Scientist: The target is a PD-(D/E)XK endonuclease-like domain-containing protein from a marine sediment metagenome.

Target sequence: MDSVIKTYFDTFRVKGKMPPEIKGKVAGRLFSDIATLEKWRNWRKSDLCYEDRESKAILVGALDDCLIEDDFYIPLDYKTRGYELKEDPARYYQNQLDCYCLMLEHSGFKTKGLAYLLYYWPEQVQQNGIVRFHVEPIKIETNIESAKKTIKNAAKLLSLTMPKSDPNCEYCNLVAKRKGERE

Starting minibinder: MTEQVLTPYLLDEDGRPSPDPATPEELAARPLDRVVLYPEGDNALTAWRDRRSDRIVIRIPLSEVPVPR

Modelled complex:
């Protein structure tokens, strides 16, 4: 799903242009280094991470896209839903956006406490299976310290309840991916 | 600074969270099972223990995980 949006945005990125959907509505410009972005889009290849010093737990995740303003990196996250969002989007996506900023900072990329959620929903069904989507960039103020606390609390919870290792897990398949647990 | 409450759930084979939170015993019995953590506000994280590094890996999910009802 997101691959269609990524392909569309990349047509503008290679030309140094902004898609009309966000032009004049967001800070900065599309991050131009597509080779780096392609790595960030694959959490298994990405160097973006955050390590909690105490527990050694590691936060990872795929970043859909990024804006850049004066050497500040601003996450741009795509969401497609079947409905218009009636509630404050921060209620549902704040933690993820905080985590993206945390991973960027930890990886040496300056951030400015800002991310955008690019929210798509179907507005109109047209002939021949064409669906017109409404798209809206939603500005979210991020908090890296909140993300650090979330990761610390998660690691603490899981360290008390998860076994360190299990020899029987040698039968685990390390190549399957869609359940999101490969390595 | 708000105290973060995380509620663990186990995912079934279809990727749906169980209807009830995971107990400590359930988490301990499944060393490589995916756990979904719901921070306050419903946005999920997935987690597991990586066999190679023996560290807890916490991941932003590729897709939104439905909130248990």

Colleague: All structures and binding outcomes here are computational predictions, not measurements.

Scientist: What does R49G do? That binder arginine only grazes target M162.

Colleague: It is predicted to be deleterious. Glycine makes no lasting contact and the binder shifts, perhaps because glycine loosens the strand.

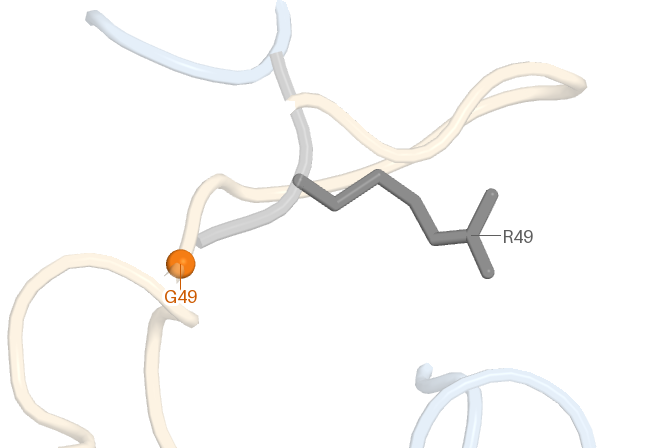
R49G, with the old binder overlaid on the new pose, the old side chain gray and the new orange; target residues, blue elsewhere, are too distant to draw. Only one of the repeated predictions is pictured each time, with dashes for its possible hydrogen bonds; the description keeps to bonds found in a majority of the models.

Scientist: And D42G, at a loop aspartate that brushes target R91 and Y92?

Colleague: The calculation favors it, so it becomes the current lead. Glycine still brushes Y92, and the binder repositions, bringing its I58 against target L59 and its L62 against target W43. A more flexible loop may permit that fit.

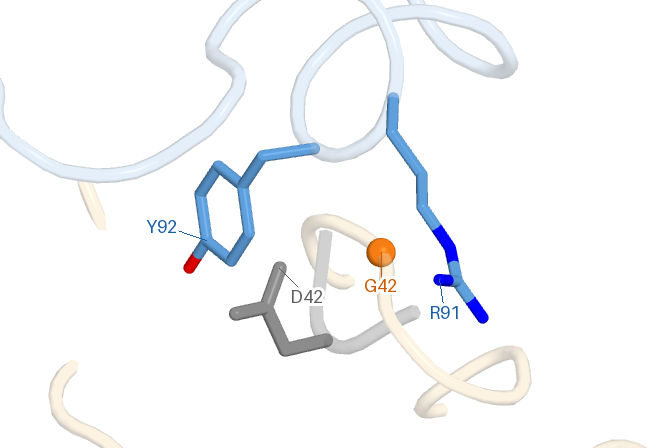
D42G beside target R91 and Y92.

Scientist: What about adding L45W/D50L? On this strand, L45 skims target N95 and T150, while D50 rests on target V175.

Colleague: That design is expected to be a weaker binder. Tryptophan lies against target N95 and C99, leucine makes only glancing contacts, and the binder moves. Added bulk or lost charge could be responsible.

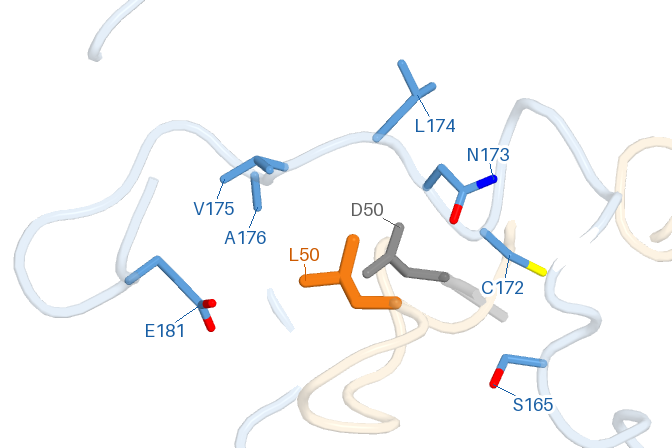
D50L with target S165, C172, V175, A176, E181 and their neighbors.

Scientist: How does P24L/N43A fare? Helical P24 grazes target T161. Loop residue N43 touches target Y92 and Y93, and hydrogen-bonds to Q96 and the Y92 backbone.

Colleague: It is predicted to be beneficial and joins D42G in the current lead. L24 only skims target L157. A43 keeps the Y92 backbone bond, nestles against target Y92, Y93 and Q96, and bonds through its backbone to N95. Binder A44 gains a backbone bond to Q96. Alanine may let the loop sit closer, though neither mutation is assessed alone.

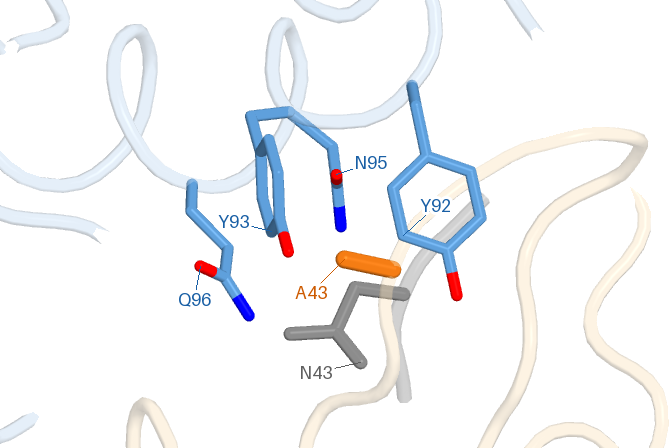
N43A among target Y92, Y93, N95 and Q96.

Scientist: And L6I/S53A? Strand residue L6 lies against target T150, N153 and A154; loop residue S53 has no stable partner.

Colleague: The calculation strongly disfavors it. Isoleucine trades T150 for target L157, alanine stays unengaged, and binder I58 loses target L59 and A154. The cost cannot be assigned to either mutation from this pair.

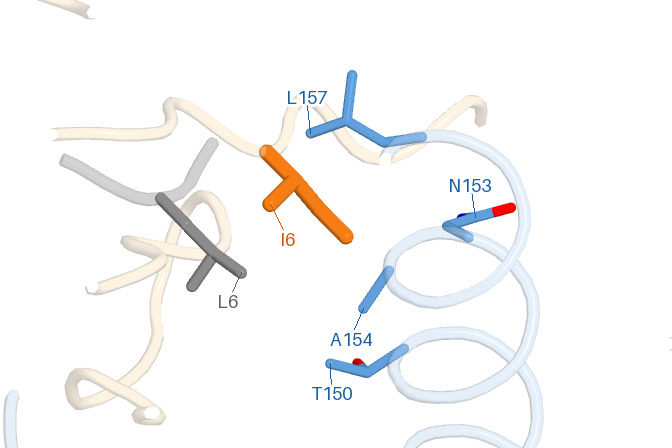
L6I with target T150, N153, A154 and L157.

Scientist: How does P39V do? That strand proline rests against target N95.

Colleague: It is expected to be a much weaker binder than the current lead. Valine only brushes target N95 and T150, and binder A43 loses both its backbone bond and its packing with target Y92. Proline's rigid ring may help hold the following loop in place.

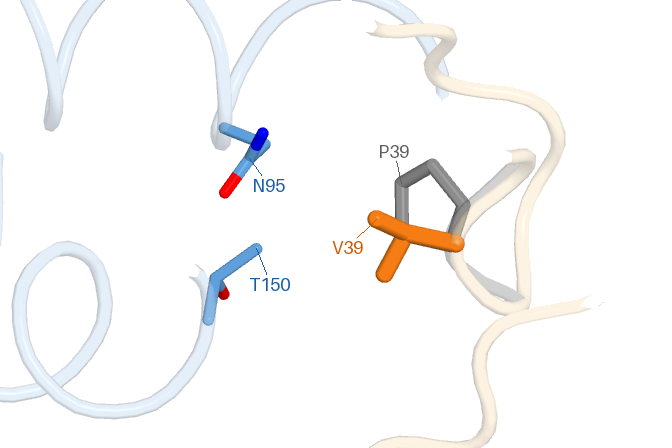
P39V beside target N95 and T150.

Scientist: What about L6I/R51L, where the loop arginine makes no lasting target contact?

Colleague: It is predicted to be neutral, so the current lead stays. I6 keeps target N153 and A154, and L51 reaches target Y171. Either isoleucine is tolerable or the new hydrophobic contact offsets it.

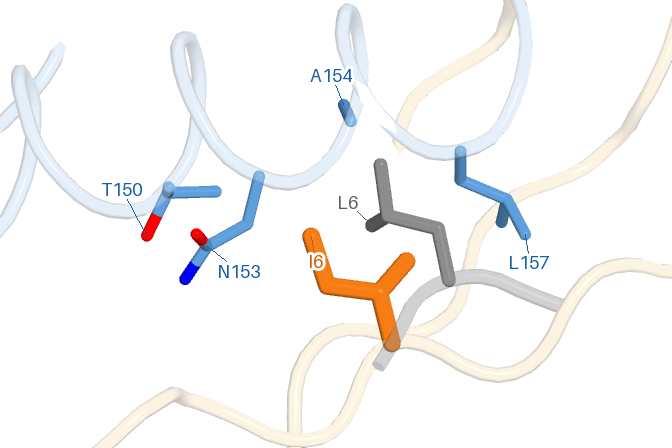
L6I facing target T150, N153, A154 and L157.

Scientist: And A43G, removing the methyl group from the residue nestled against target Y92, Y93 and Q96?

Colleague: This is expected to be a weaker binder. The backbone bond to Y92 survives, but the packing and the bond to target N95 disappear. The methyl probably both fills space and steadies the loop.

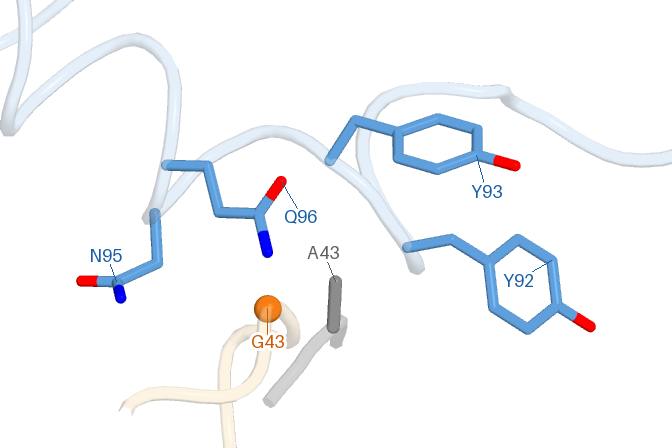
A43G with target Y92, Y93, N95 and Q96.

Scientist: What does L6I/P17R do? P17 sits in a loop without a regular target partner.

Colleague: It is disfavored by the calculation. I6 again exchanges target T150 for L157, arginine finds no partner, and the binder shifts. Losing proline's rigidity might contribute, but the effects are not separated.

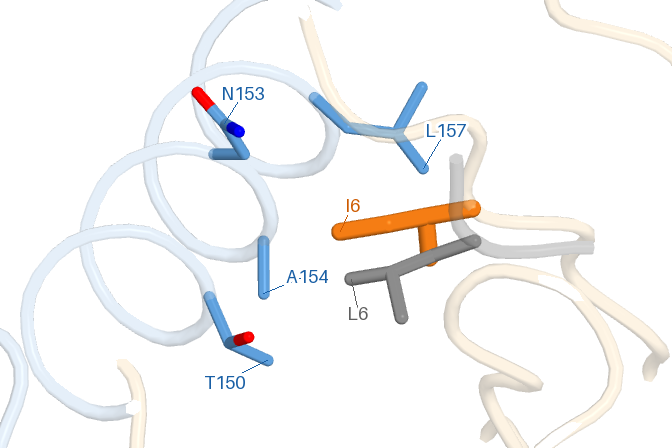
L6I alongside target T150, N153, A154 and L157.

Scientist: How about I58V/I60M? Both pair with the backbone of a target strand. Binder I58 touches target L59, I151 and A154, and binder I60 touches target Q96, C99 and Y100.

Colleague: The pair is predicted to be deleterious. Backbone pairing holds and methionine also reaches target M103, but valine loses A154. The isoleucine shape may fit better at one or both sites.

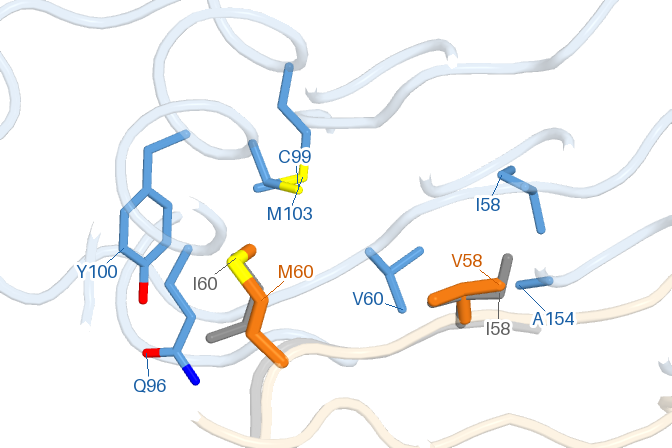
I58V/I60M with target I58, V60, Q96, C99, Y100, M103 and A154.

Scientist: And E25L, at a helix position with no persistent target contact?

Colleague: That is expected to be a much weaker binder. Leucine is equally unengaged, yet binder A43 loses its packing against target Y92 and Y93. Local contacts do not explain this.

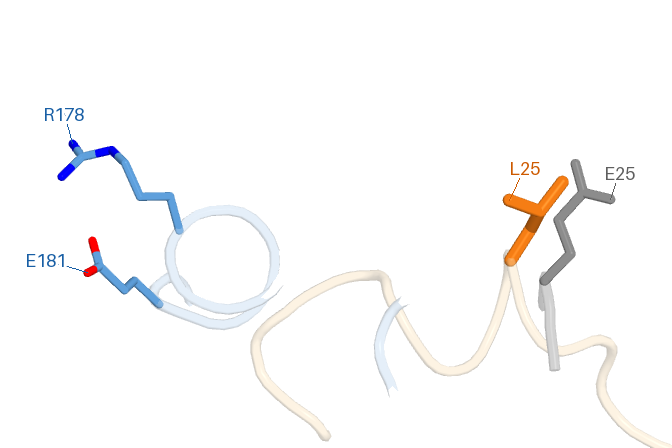
E25L with target R178 and E181.

Scientist: What about D54G, on a strand but also without a steady partner?

Colleague: The calculation neither favors nor disfavors it, and it is not kept. Glycine makes no lasting contact either, suggesting this side chain is dispensable.

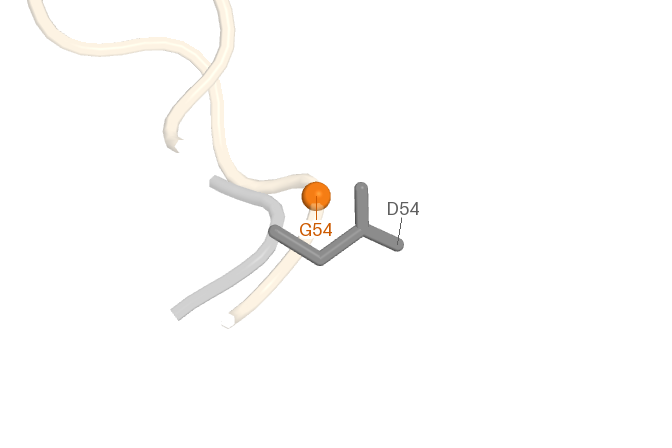
D54G, with no target residue near enough to draw.

Scientist: And L6I/R55Y? Strand residue R55 forms a salt bridge with target E51, bonds to the target K56 backbone and touches target I58.

Colleague: It is predicted to be neutral, leaving the current lead unchanged. I6 retains target N153 and A154. Tyrosine hydrogen-bonds to E51 and lies along target K56, A57 and I58, possibly compensating for the salt bridge.

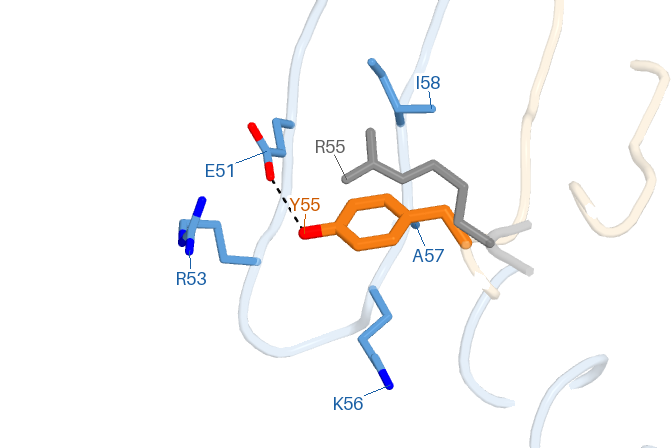
R55Y with target E51, R53, K56, A57 and I58.

Scientist: What does Y38R do? That strand tyrosine lightly touches target Y92.

Colleague: It is expected to bind about as well and is not adopted. Arginine has no stable contact, so the touch on Y92 probably matters little.

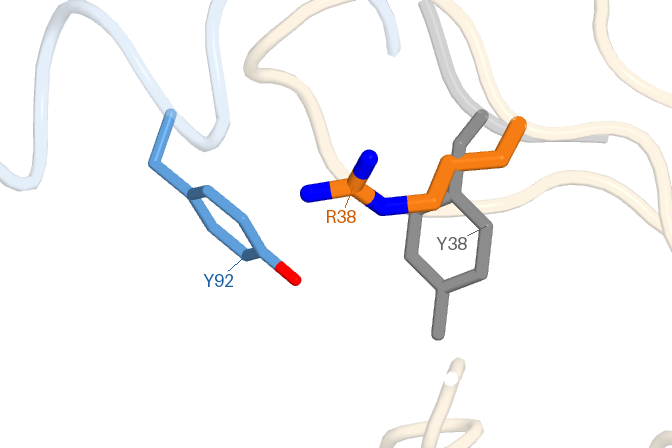
Y38R with target Y92.

Scientist: How about I58L/E64F? Besides the isoleucine against target L59, I151 and A154, this replaces a loop glutamate that salt-bridges target R81 and hydrogen-bonds to target Y93.

Colleague: It is predicted to be highly deleterious. Leucine preserves the isoleucine's contacts, but phenylalanine loses the glutamate's, and binder A43 loses its packing. The missing polar interactions are a plausible cause, though leucine may contribute.

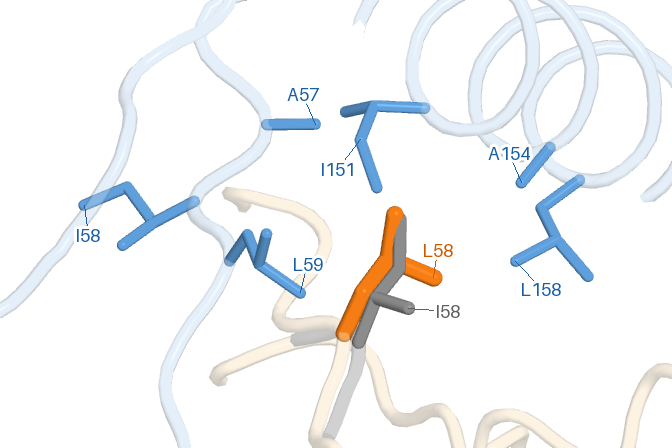
I58L among target A57, I58, L59, I151, A154 and L158.

Scientist: And P39S, at the proline against target N95?

Colleague: The calculation disfavors it. Serine hydrogen-bonds to N95, but binder A43 loses its backbone bond and packing with target Y92. As with valine, this suggests proline positions the following loop.

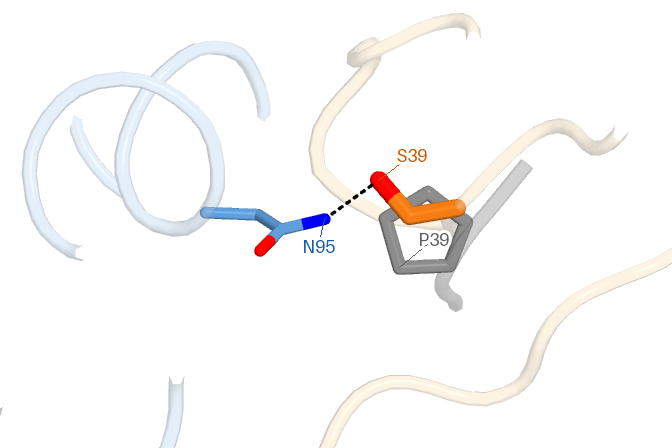
P39S beside target N95.

Scientist: What about D20E, at a loop position lacking steady target contact?

Colleague: It is predicted to be neutral and is not carried forward. Glutamate keeps the charge and stays unengaged, which probably explains why.

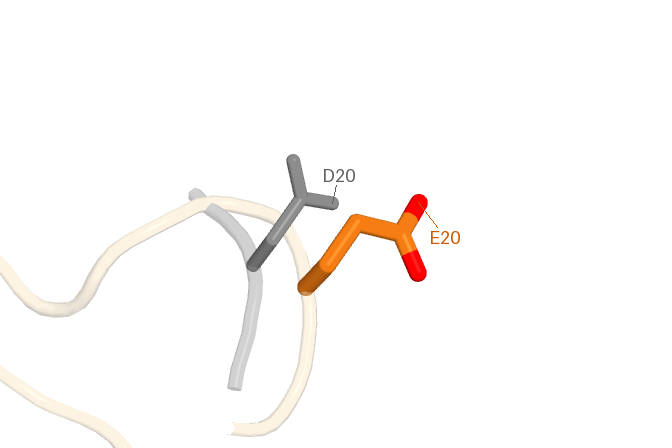
D20E, with no target residue close enough to show.

Scientist: And A47L, where the strand alanine just reaches target L158?

Colleague: This design is expected to be a far weaker binder. Leucine presses against L158, but binder V35 loses that contact, and binder A43 no longer packs against target Y92 and Q96. The extra bulk may crowd the interface.

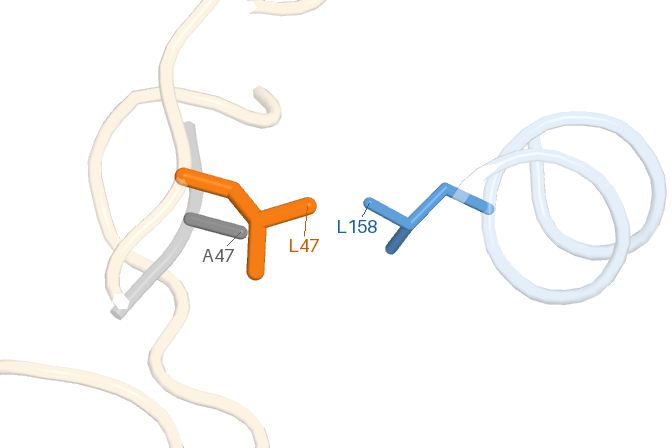
A47L beside target L158.

Scientist: Which design is best overall?

Colleague: P24L/D42G/N43A, which is expected to be a much stronger binder than the start and has a confidently predicted interface: MTEQVLTPYLLDEDGRPSPDPATLEELAARPLDRVVLYPEGGAALTAWRDRRSDRIVIRIPLSEVPVPR

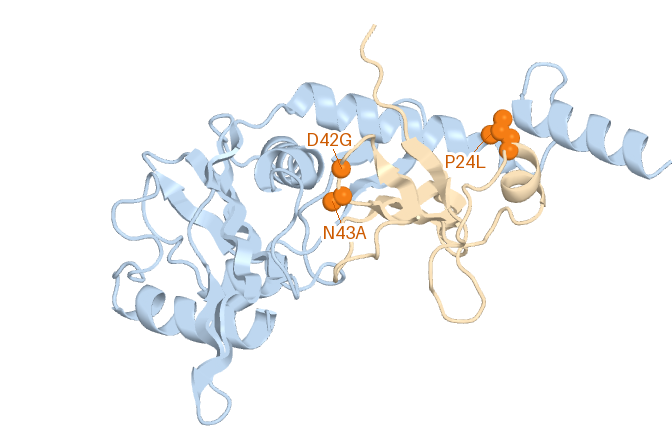
The final complex, with the target pale blue, the binder pale orange and the changed side chains as orange spheres.

Scientist: What does this target want from a binder?

Colleague: The predictions favor binder I56, I58 and I60 pairing with the backbone of target I58 and V60 while their hydrophobic side chains meet the neighboring helices. Nonpolar binder L6, P8, V35 and L37 cover the target helix from T150 to L158, and binder W48, R59 and L62 meet target W43.

They also favor a compact binder loop by target Y92 to Q96, with proline at 39, glycine at 42 and alanine at 43. At the edges, they support keeping binder E64 opposite target R81, and a hydrogen-bonding side chain at binder 55 opposite target E51. They disfavor leucine at binder 25 or 47, glycine at 43 or 49, and valine or serine at 39. Above all, they favor keeping that loop seated, since several disfavored designs gain a contact elsewhere while loosening it.